A tyrosine set in a helix, among leucines and charged side chains, is the landmark of this binding site. The target is a DUF4253 domain-containing protein from Spirosoma, possibly just one domain of it, and the binder is a 93-residue minibinder. All structures and outcomes here come from computation, and none has been measured.

Target sequence: MVYCREIYFESYPPSIEKIVERVGQRTGIKVTYLADKWLLTNPANIADFFSLYPDEANTITLLNEGEVTDLLRATLYTLLEMGGYYSEWTC

Starting binder: SNKSLHRLESALDVLENYEAPEGADEVKKLLREQIKLVKRLKNGADSKKIAKEARKVKKRAEKVTKSKDEEIAFFAELLYGSIEAHLEYIKNQ

This is the structural model for those sequences.
């Protein structure tokens, strides 16, 4: 099942590069950029991956499949730390 | 505002639905309490009673902001700021 979260920011969102940098410092994430999406992967659990991309002017979209993961949590925490907020099931 | 409530709900979602740091139980409980107080005020509860309860949550939240765990301290600060804004809103009505 694909889950989607739209993370809103009051002003322009931080760059994906900055988000990934902070998440990587926290988790040891491997990041791959494919086309217009950032794929984040967890080296400790290959099933733990998701995509992150800028969307509307003040949002970043997070798409994940499958179960709750440490990488997903670390990324959501980081987005909140940077001033983001979301309403679950917004997609 | 809806943004403030959404930030509280987002914080609780992260702590409830994912592997939370050890020691997160108190900040999760306080987040639930503050969300409840915000919703009760929106639904017409007595603002003096809400403010009294909010001050009790604020004192407990302040203690948790001193946590050595970075994530717990962050969520406690988010919560504390929400309570301060909420009390200021009540004061100005």
């Amino acid at each position: 099942m694909v889950y989607c979260r739209e993370i809103y920011f009051e002003s322009y969102p931080p760059s994906i590069e900055k988000i990934v940098e902070r998440v990587g410092q926290r988790t040891g994430i491997k990041v791959t950029y494919l086309a217009d999406k950032w794929l984040l992967t967890n080296p400790a659990n290959i099933a733990d991956f998701f995509s992150l991309y800028p969307d509307e002017a003040n949002t970043i979209t997070l798409l994940n499949e499958g179960e709750v993961t440490d990488l997903l949590r670390a990324t959501l925490y980081t987005l909140l730390e940077m001033g983001g907020y979301y309403s679950e099931w917004t997609c | 505002s809806n943004k403030s409530l959404h930030r509280l709900e987002s914080a609780l979602d992260v702590l409830e639905n994912y592997e939370a740091p050890e020691g997160a139980d108190e900040v999760k409980k306080l987040l639930r309490e503050q969300i409840k107080l915000v919703k009760r005020l929106k639904n017409g509860a007595d603002s003096k009673k809400i403010a009294k309860e909010a001050r009790k949550v604020k004192k407990r939240a302040e203690k948790v902001t001193k946590s050595k765990d970075e994530e717990i301290a962050f969520f406690a600060e988010l919560l504390y700021g929400s309570i301060e804004a909420h009390l200021e809103y009540i004061k100005n009505q």

That landmark is the target's Tyr77. In the starting model, the binder's fourth helix lies against it and nearby Leu80, while the first helix runs along the target loop bearing Tyr85 and Tyr86. A binder loop after the first helix reaches the target's Arg73. Each round tests one or two swaps in the binder against the current lead, the best design so far.

Q: What happens when glutamate 70, in the fourth helix, is changed to alanine?

A: Predicted affinity decreases. Binder Glu70 forms a salt bridge with target Arg26, though it also lies near the target's negative Glu81. With alanine, the model cannot place the binder reliably, suggesting that the bridge is worth more than the repulsion costs.

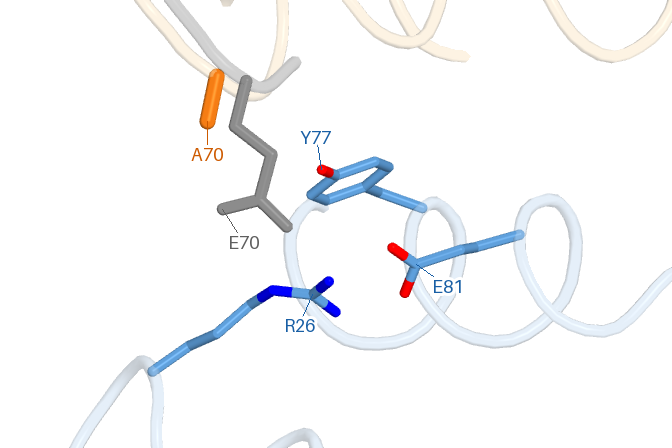
Glutamate 70 to alanine near target Arg26, Tyr77 and Glu81, with the old side chain gray, the new one orange and target residues blue. The close-ups each come from a single predicted structure, whose polar contacts are dashed; some don't hold up in repeat predictions, and the text doesn't count them.

Q: How does aspartate 13 to valine, in the first helix, fare?

A: It ranks far worse. Binder Asp13 rests against target Tyr86 and hydrogen-bonds to it. Valine's side chain cannot make that bond, a likely reason why the variant has no dependable binding position.

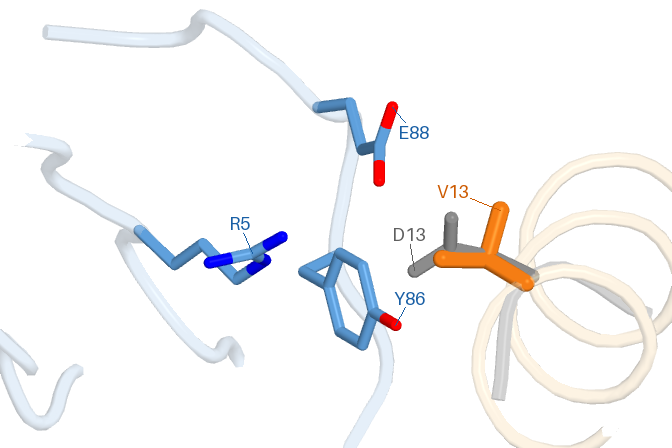
Aspartate 13 to valine, overlaid on the earlier pose, with target Arg5, Tyr86 and Glu88.

Q: What about glutamate 19 to arginine in the loop, together with histidine 86 to asparagine in the fourth helix?

A: Predicted affinity increases, and the pair becomes the current lead. Binder Glu19 sits near the similarly charged target Asp70. Arginine turns that repulsion into a salt bridge and keeps the backbone hydrogen bond to target Arg73. Binder position 86 has no lasting target contact before or after. The charge reversal is the likelier cause, but neither swap is tested alone.

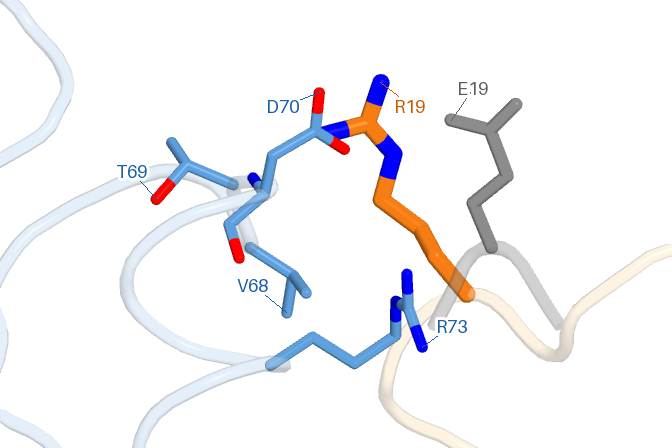
Glutamate 19 to arginine, with target Val68, Thr69, Asp70 and Arg73.

Q: Where does serine 10 to aspartate, in the first helix, leave the design?

A: It ranks far worse than the current lead. Binder Ser10 nestles against target Tyr86 and hydrogen-bonds to its backbone. The variant's placement is uncertain; a larger, charged side chain probably fits poorly so close to the target's main chain.

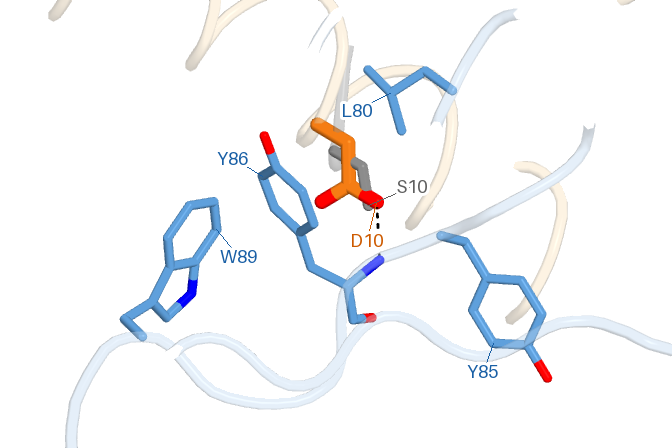
Serine 10 to aspartate, with target Leu80, Tyr85, Tyr86 and Trp89.

Q: Back in the loop, what does arginine 19 to isoleucine do?

A: Predicted affinity decreases. The salt bridge to target Asp70 and the backbone bond to target Arg73 both disappear, and isoleucine finds no stable partner. Binder Arg7 also loses its packing against target Gly83, as does binder Tyr18 against target Leu72. Arg19 therefore seems to contribute an attraction of its own, beyond replacing a repulsive charge.

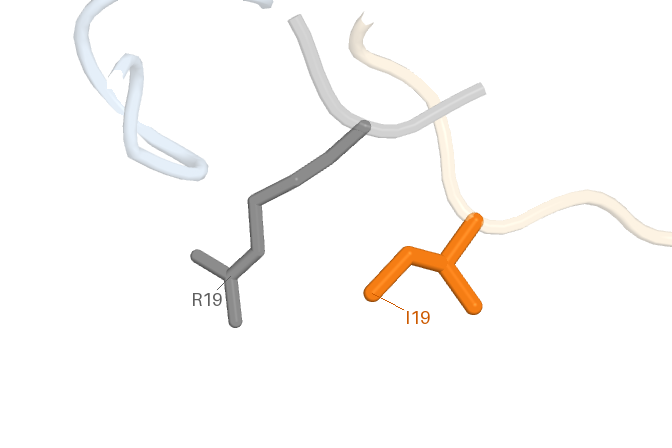
Arginine 19 to isoleucine, with the old binder overlaid on the new pose and no target residue near enough to show.

Q: What is the effect of histidine 6 to asparagine, in the first helix?

A: The variant ranks worse. Binder His6 lies against target Tyr85 and Ser87, whereas asparagine only grazes Tyr85 and Tyr86. The hydrogen bond from binder Tyr18 to target Arg5 goes too. A ring probably covers this patch better than a small amide.

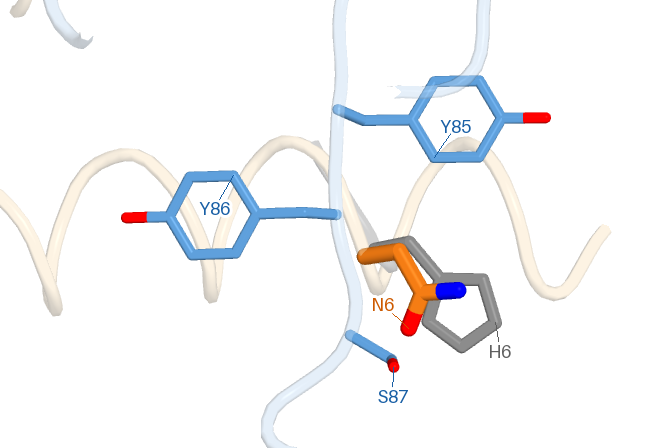
Histidine 6 to asparagine, with target Tyr85, Tyr86 and Ser87.

Q: Suppose lysine 3 to asparagine is combined with arginine 7 to asparagine, both in the first helix?

A: Predicted affinity decreases sharply. Binder Lys3 forms a salt bridge with target Glu10, binder Arg7 hydrogen-bonds to the backbone of target Leu80 and Gly84, and both lean on target Tyr85. Short, neutral asparagines probably cannot span those distances, and no convincing pose emerges. This round cannot divide the loss between the swaps.

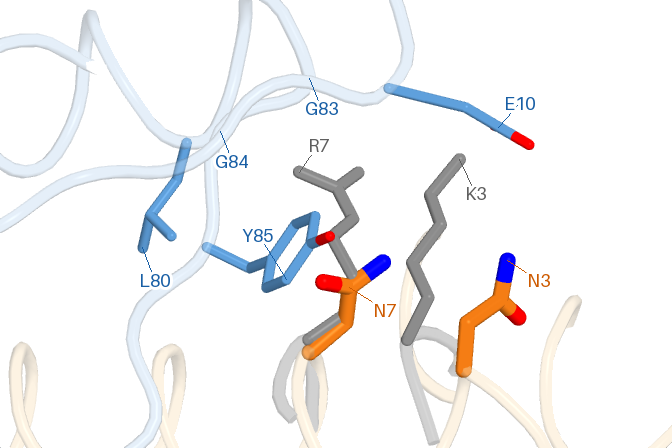
Lysine 3 to asparagine and arginine 7 to asparagine, overlaid on the earlier pose, with target Glu10, Leu80, Gly83, Gly84 and Tyr85.

Q: What comes of alanine 20 to glutamate in the loop, plus phenylalanine 75 to tyrosine in the fourth helix?

A: The ranking is essentially unchanged, and the current lead stays. Binder position 20 only brushes target Arg73 with either side chain. Binder Phe75 touches target Tyr77 and Leu80, while tyrosine keeps only Tyr77. Binder Val14 also loses touch with Leu80.

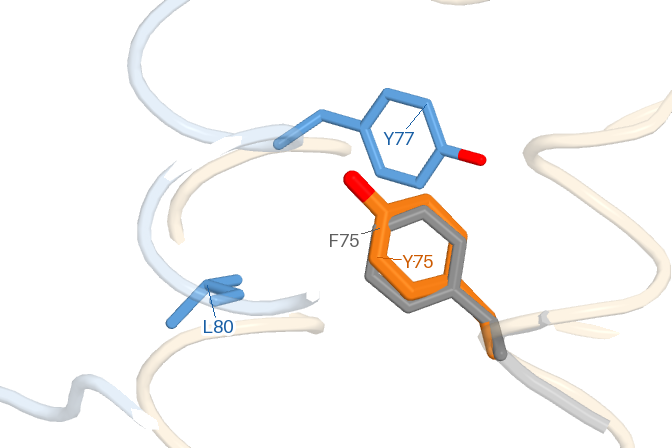
Phenylalanine 75 to tyrosine, with target Tyr77 and Leu80.

Q: And phenylalanine 75 to tyrosine by itself?

A: This ranks better and becomes the current lead. Binder Tyr75 again touches target Tyr77 without Leu80, but the first helix adjusts. Its Arg7 gains a hydrogen bond to the backbone of target Gly83, Ser10 meets target Leu80, and Val14 moves from Leu80 to target Leu76, while His6 leaves target Ser87. The benefit may come from this resettling. Glu20 apparently cancels it in the previous round, though the contacts do not show why.

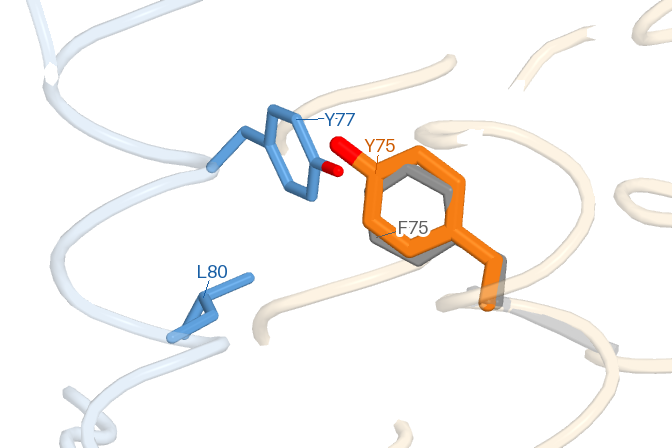
Phenylalanine 75 to tyrosine as a single swap, with target Tyr77 and Leu80.

Q: What does histidine 6 to tyrosine do in the first helix?

A: Predicted affinity increases, and this swap is carried forward into the current lead. Both binder side chains rest on target Tyr85, so no new partner explains the gain. A broader aromatic face may cover Tyr85 better, which fits the order of tyrosine over histidine over asparagine.

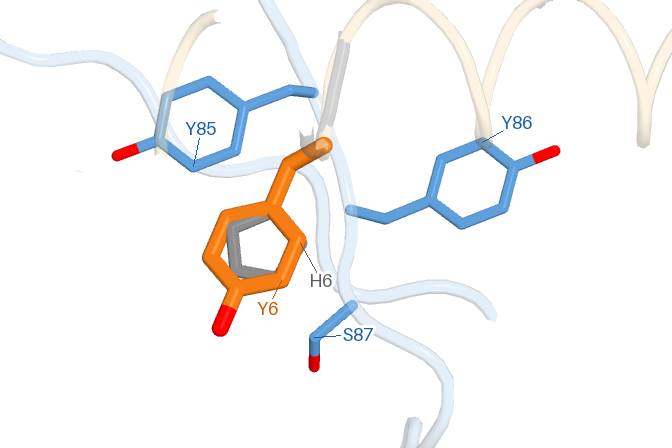
Histidine 6 to tyrosine, with target Tyr85, Tyr86 and Ser87.

Q: In the fourth helix, how does phenylalanine 74 to methionine compare?

A: It ranks far worse. Binder Phe74 spans target Tyr77, Leu80 and Glu81, and methionine misses Leu80. Binder Val14 picks up Leu80 and binder Tyr75 regains its intermittent contact with Tyr77, but neither makes up the loss. The flat, rigid ring seems to fill this surface as a flexible chain cannot.

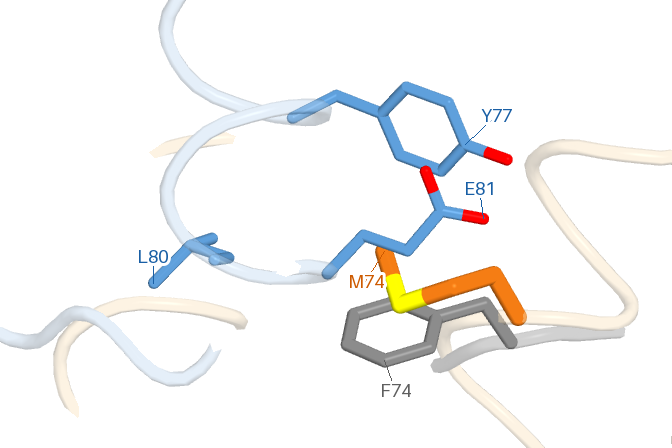
Phenylalanine 74 to methionine, with target Tyr77, Leu80 and Glu81.

Q: What about phenylalanine 74 to lysine?

A: Predicted affinity decreases steeply. Binder Lys74 touches target Tyr77 and forms a salt bridge with target Glu81, but it too misses Leu80. Binder Tyr75 again meets Tyr77, while binder Arg19 loses its bridge to target Asp70. A new charge pair appears to be a poor trade for aromatic packing here.

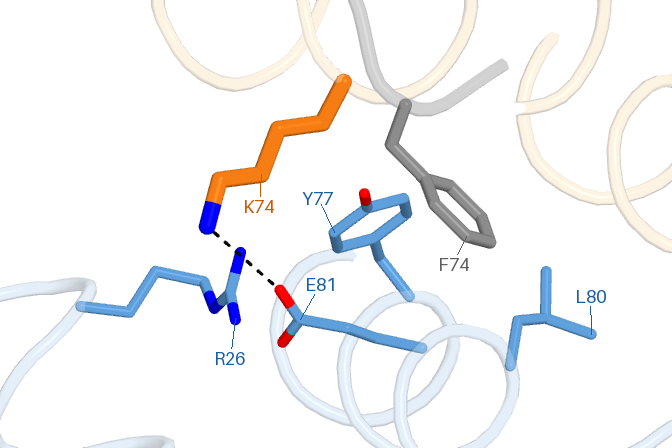
Phenylalanine 74 to lysine, with target Arg26, Tyr77, Leu80 and Glu81.

Q: What follows from lysine 3 to glutamate in the first helix, with glutamate 71 to arginine in the fourth?

A: The pair ranks far worse. In the current lead, Lys3 pairs with target Glu10, while Glu71 pairs with target Arg73 and lies against Tyr77. Each reversal would bring matching charges together, and the model finds no trustworthy arrangement. Either swap, or both, could be responsible.

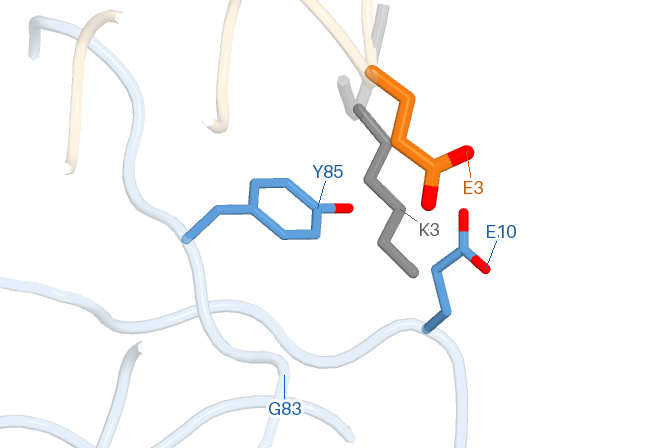
Lysine 3 to glutamate, overlaid on the earlier pose, with target Glu10, Gly83 and Tyr85.

Q: How does the first helix respond to arginine 7 to leucine?

A: There is a large decrease in predicted affinity. Binder Arg7 hydrogen-bonds to the backbone of target Leu80, Gly83 and Gly84, where a helix gives way to a loop, and rests against Gly83 and Tyr85. Such helix ends typically expose carbonyl oxygens that suit arginine. Leucine's side chain has no hydrogen bond donors, which plausibly explains why the pose becomes uncertain.

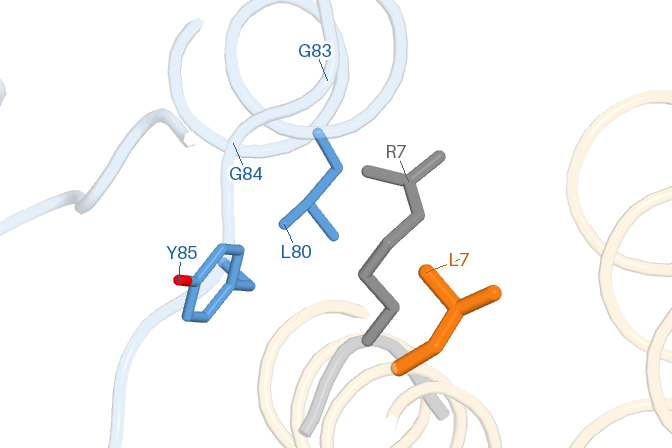
Arginine 7 to leucine, overlaid on the earlier pose, with target Leu80, Gly83, Gly84 and Tyr85.

Q: What if lysine 3 to histidine is paired with glutamate 71 to methionine?

A: The design ranks far worse. These largely neutral replacements give up the charges that pair with target Glu10 and Arg73, and the binder cannot be positioned with confidence. Removing the attractions may be enough without adding repulsion, though the two effects remain entangled.

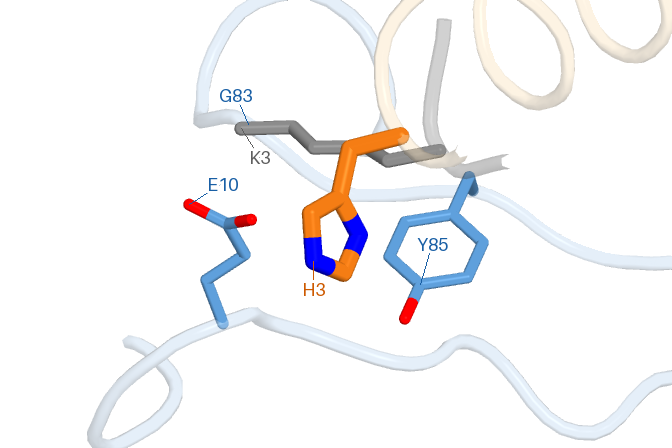
Lysine 3 to histidine, with target Glu10, Gly83 and Tyr85.

Q: What does lysine 3 to leucine do alone?

A: Predicted affinity holds about level, so the current lead keeps its lysine. Binder Leu3 still lies against target Glu10 and Tyr85, but the salt bridge is gone, as are binder Arg7's bonds to target Gly83 and Gly84. The bridge thus looks dispensable if packing remains. That casts suspicion on positions 7 and 71 in the earlier double swaps, without clearing the other replacements at position 3.

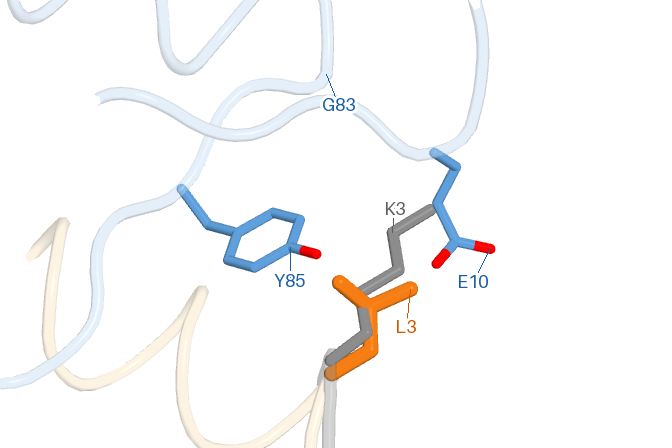
Lysine 3 to leucine, with target Glu10, Gly83 and Tyr85.

Q: How does glutamate 71 to lysine fare as a single swap?

A: It ranks far worse, with no reliable pose. Lysine would put a positive charge where binder Glu71 pairs with target Arg73, probably turning attraction into repulsion. A change at this position is enough by itself to cause a large loss.

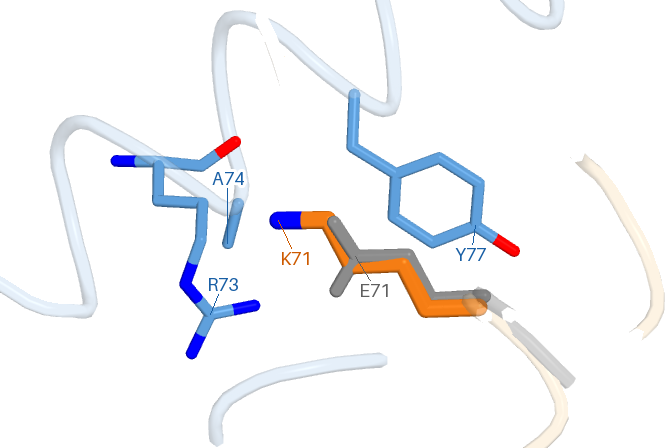
Glutamate 71 to lysine, overlaid on the earlier pose, with target Arg73, Ala74 and Tyr77.

Q: And glutamate 71 to aspartate?

A: Predicted affinity decreases greatly, and the placement is again unsure. Aspartate keeps the negative charge but is one carbon shorter. Binder Glu71 likely needs its full length to lie along target Tyr77 and reach Arg73.

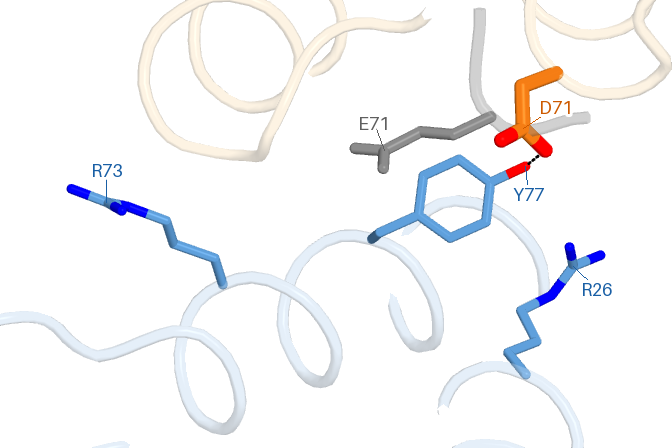
Glutamate 71 to aspartate, with target Arg26, Arg73 and Tyr77.

Q: What results from asparagine 17 to arginine, at the end of the first helix?

A: The variant ranks worse, and the current lead stands. Binder Asn17 only skims target Val68. Arginine brings a positive charge near target Arg5, and their repulsion is the likely cost.

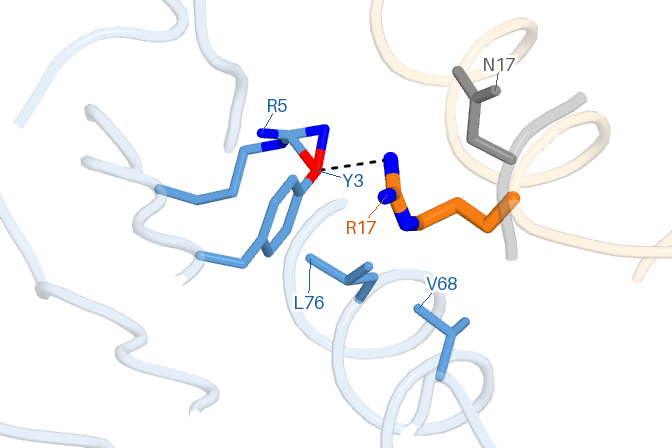
Asparagine 17 to arginine, with target Tyr3, Arg5, Val68 and Leu76.

The best design overall carries histidine 6 to tyrosine, glutamate 19 to arginine, phenylalanine 75 to tyrosine and histidine 86 to asparagine. It ranks far better than the start, and its interface is predicted with confidence.

Final binder: SNKSLYRLESALDVLENYRAPEGADEVKKLLREQIKLVKRLKNGADSKKIAKEARKVKKRAEKVTKSKDEEIAFYAELLYGSIEANLEYIKNQ

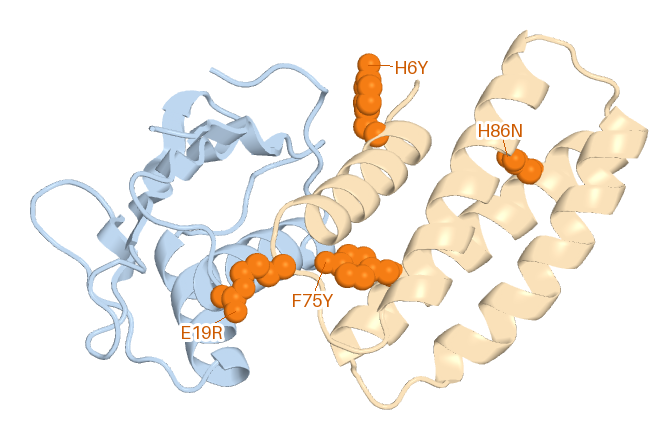
The whole final complex, with the target pale blue, the binder pale orange and side chains that differ from the start as orange spheres.

Against the target's helical surface, the predictions favor phenylalanine at binder position 74, covering target Tyr77 and Leu80, with tyrosine beside it at 75. Around these rings they favor complementary charges: binder Glu71 for target Arg73, binder Glu70 for target Arg26, and binder Arg19 for target Asp70. Binder Tyr18 lies against target Val68, Leu72, Arg73 and Leu76, though no round tests it.

Along the target's loop, they favor binder Arg7 to bond with the backbone and binder Tyr6 to cover target Tyr85. Target Tyr86 suits the small, polar binder Ser10 and the hydrogen-bonding binder Asp13, which also pairs with target Arg5 in the final model. Binder position 3 accepts lysine or leucine.

The predictions argue against flexible chains in place of Phe74, shortening or reversing the charge of Glu71, and adding a charge at Ser10. They also disfavor nonpolar replacements at binder positions 7, 13, 19 and 70, and a positive charge at 17, next to the target's Arg5.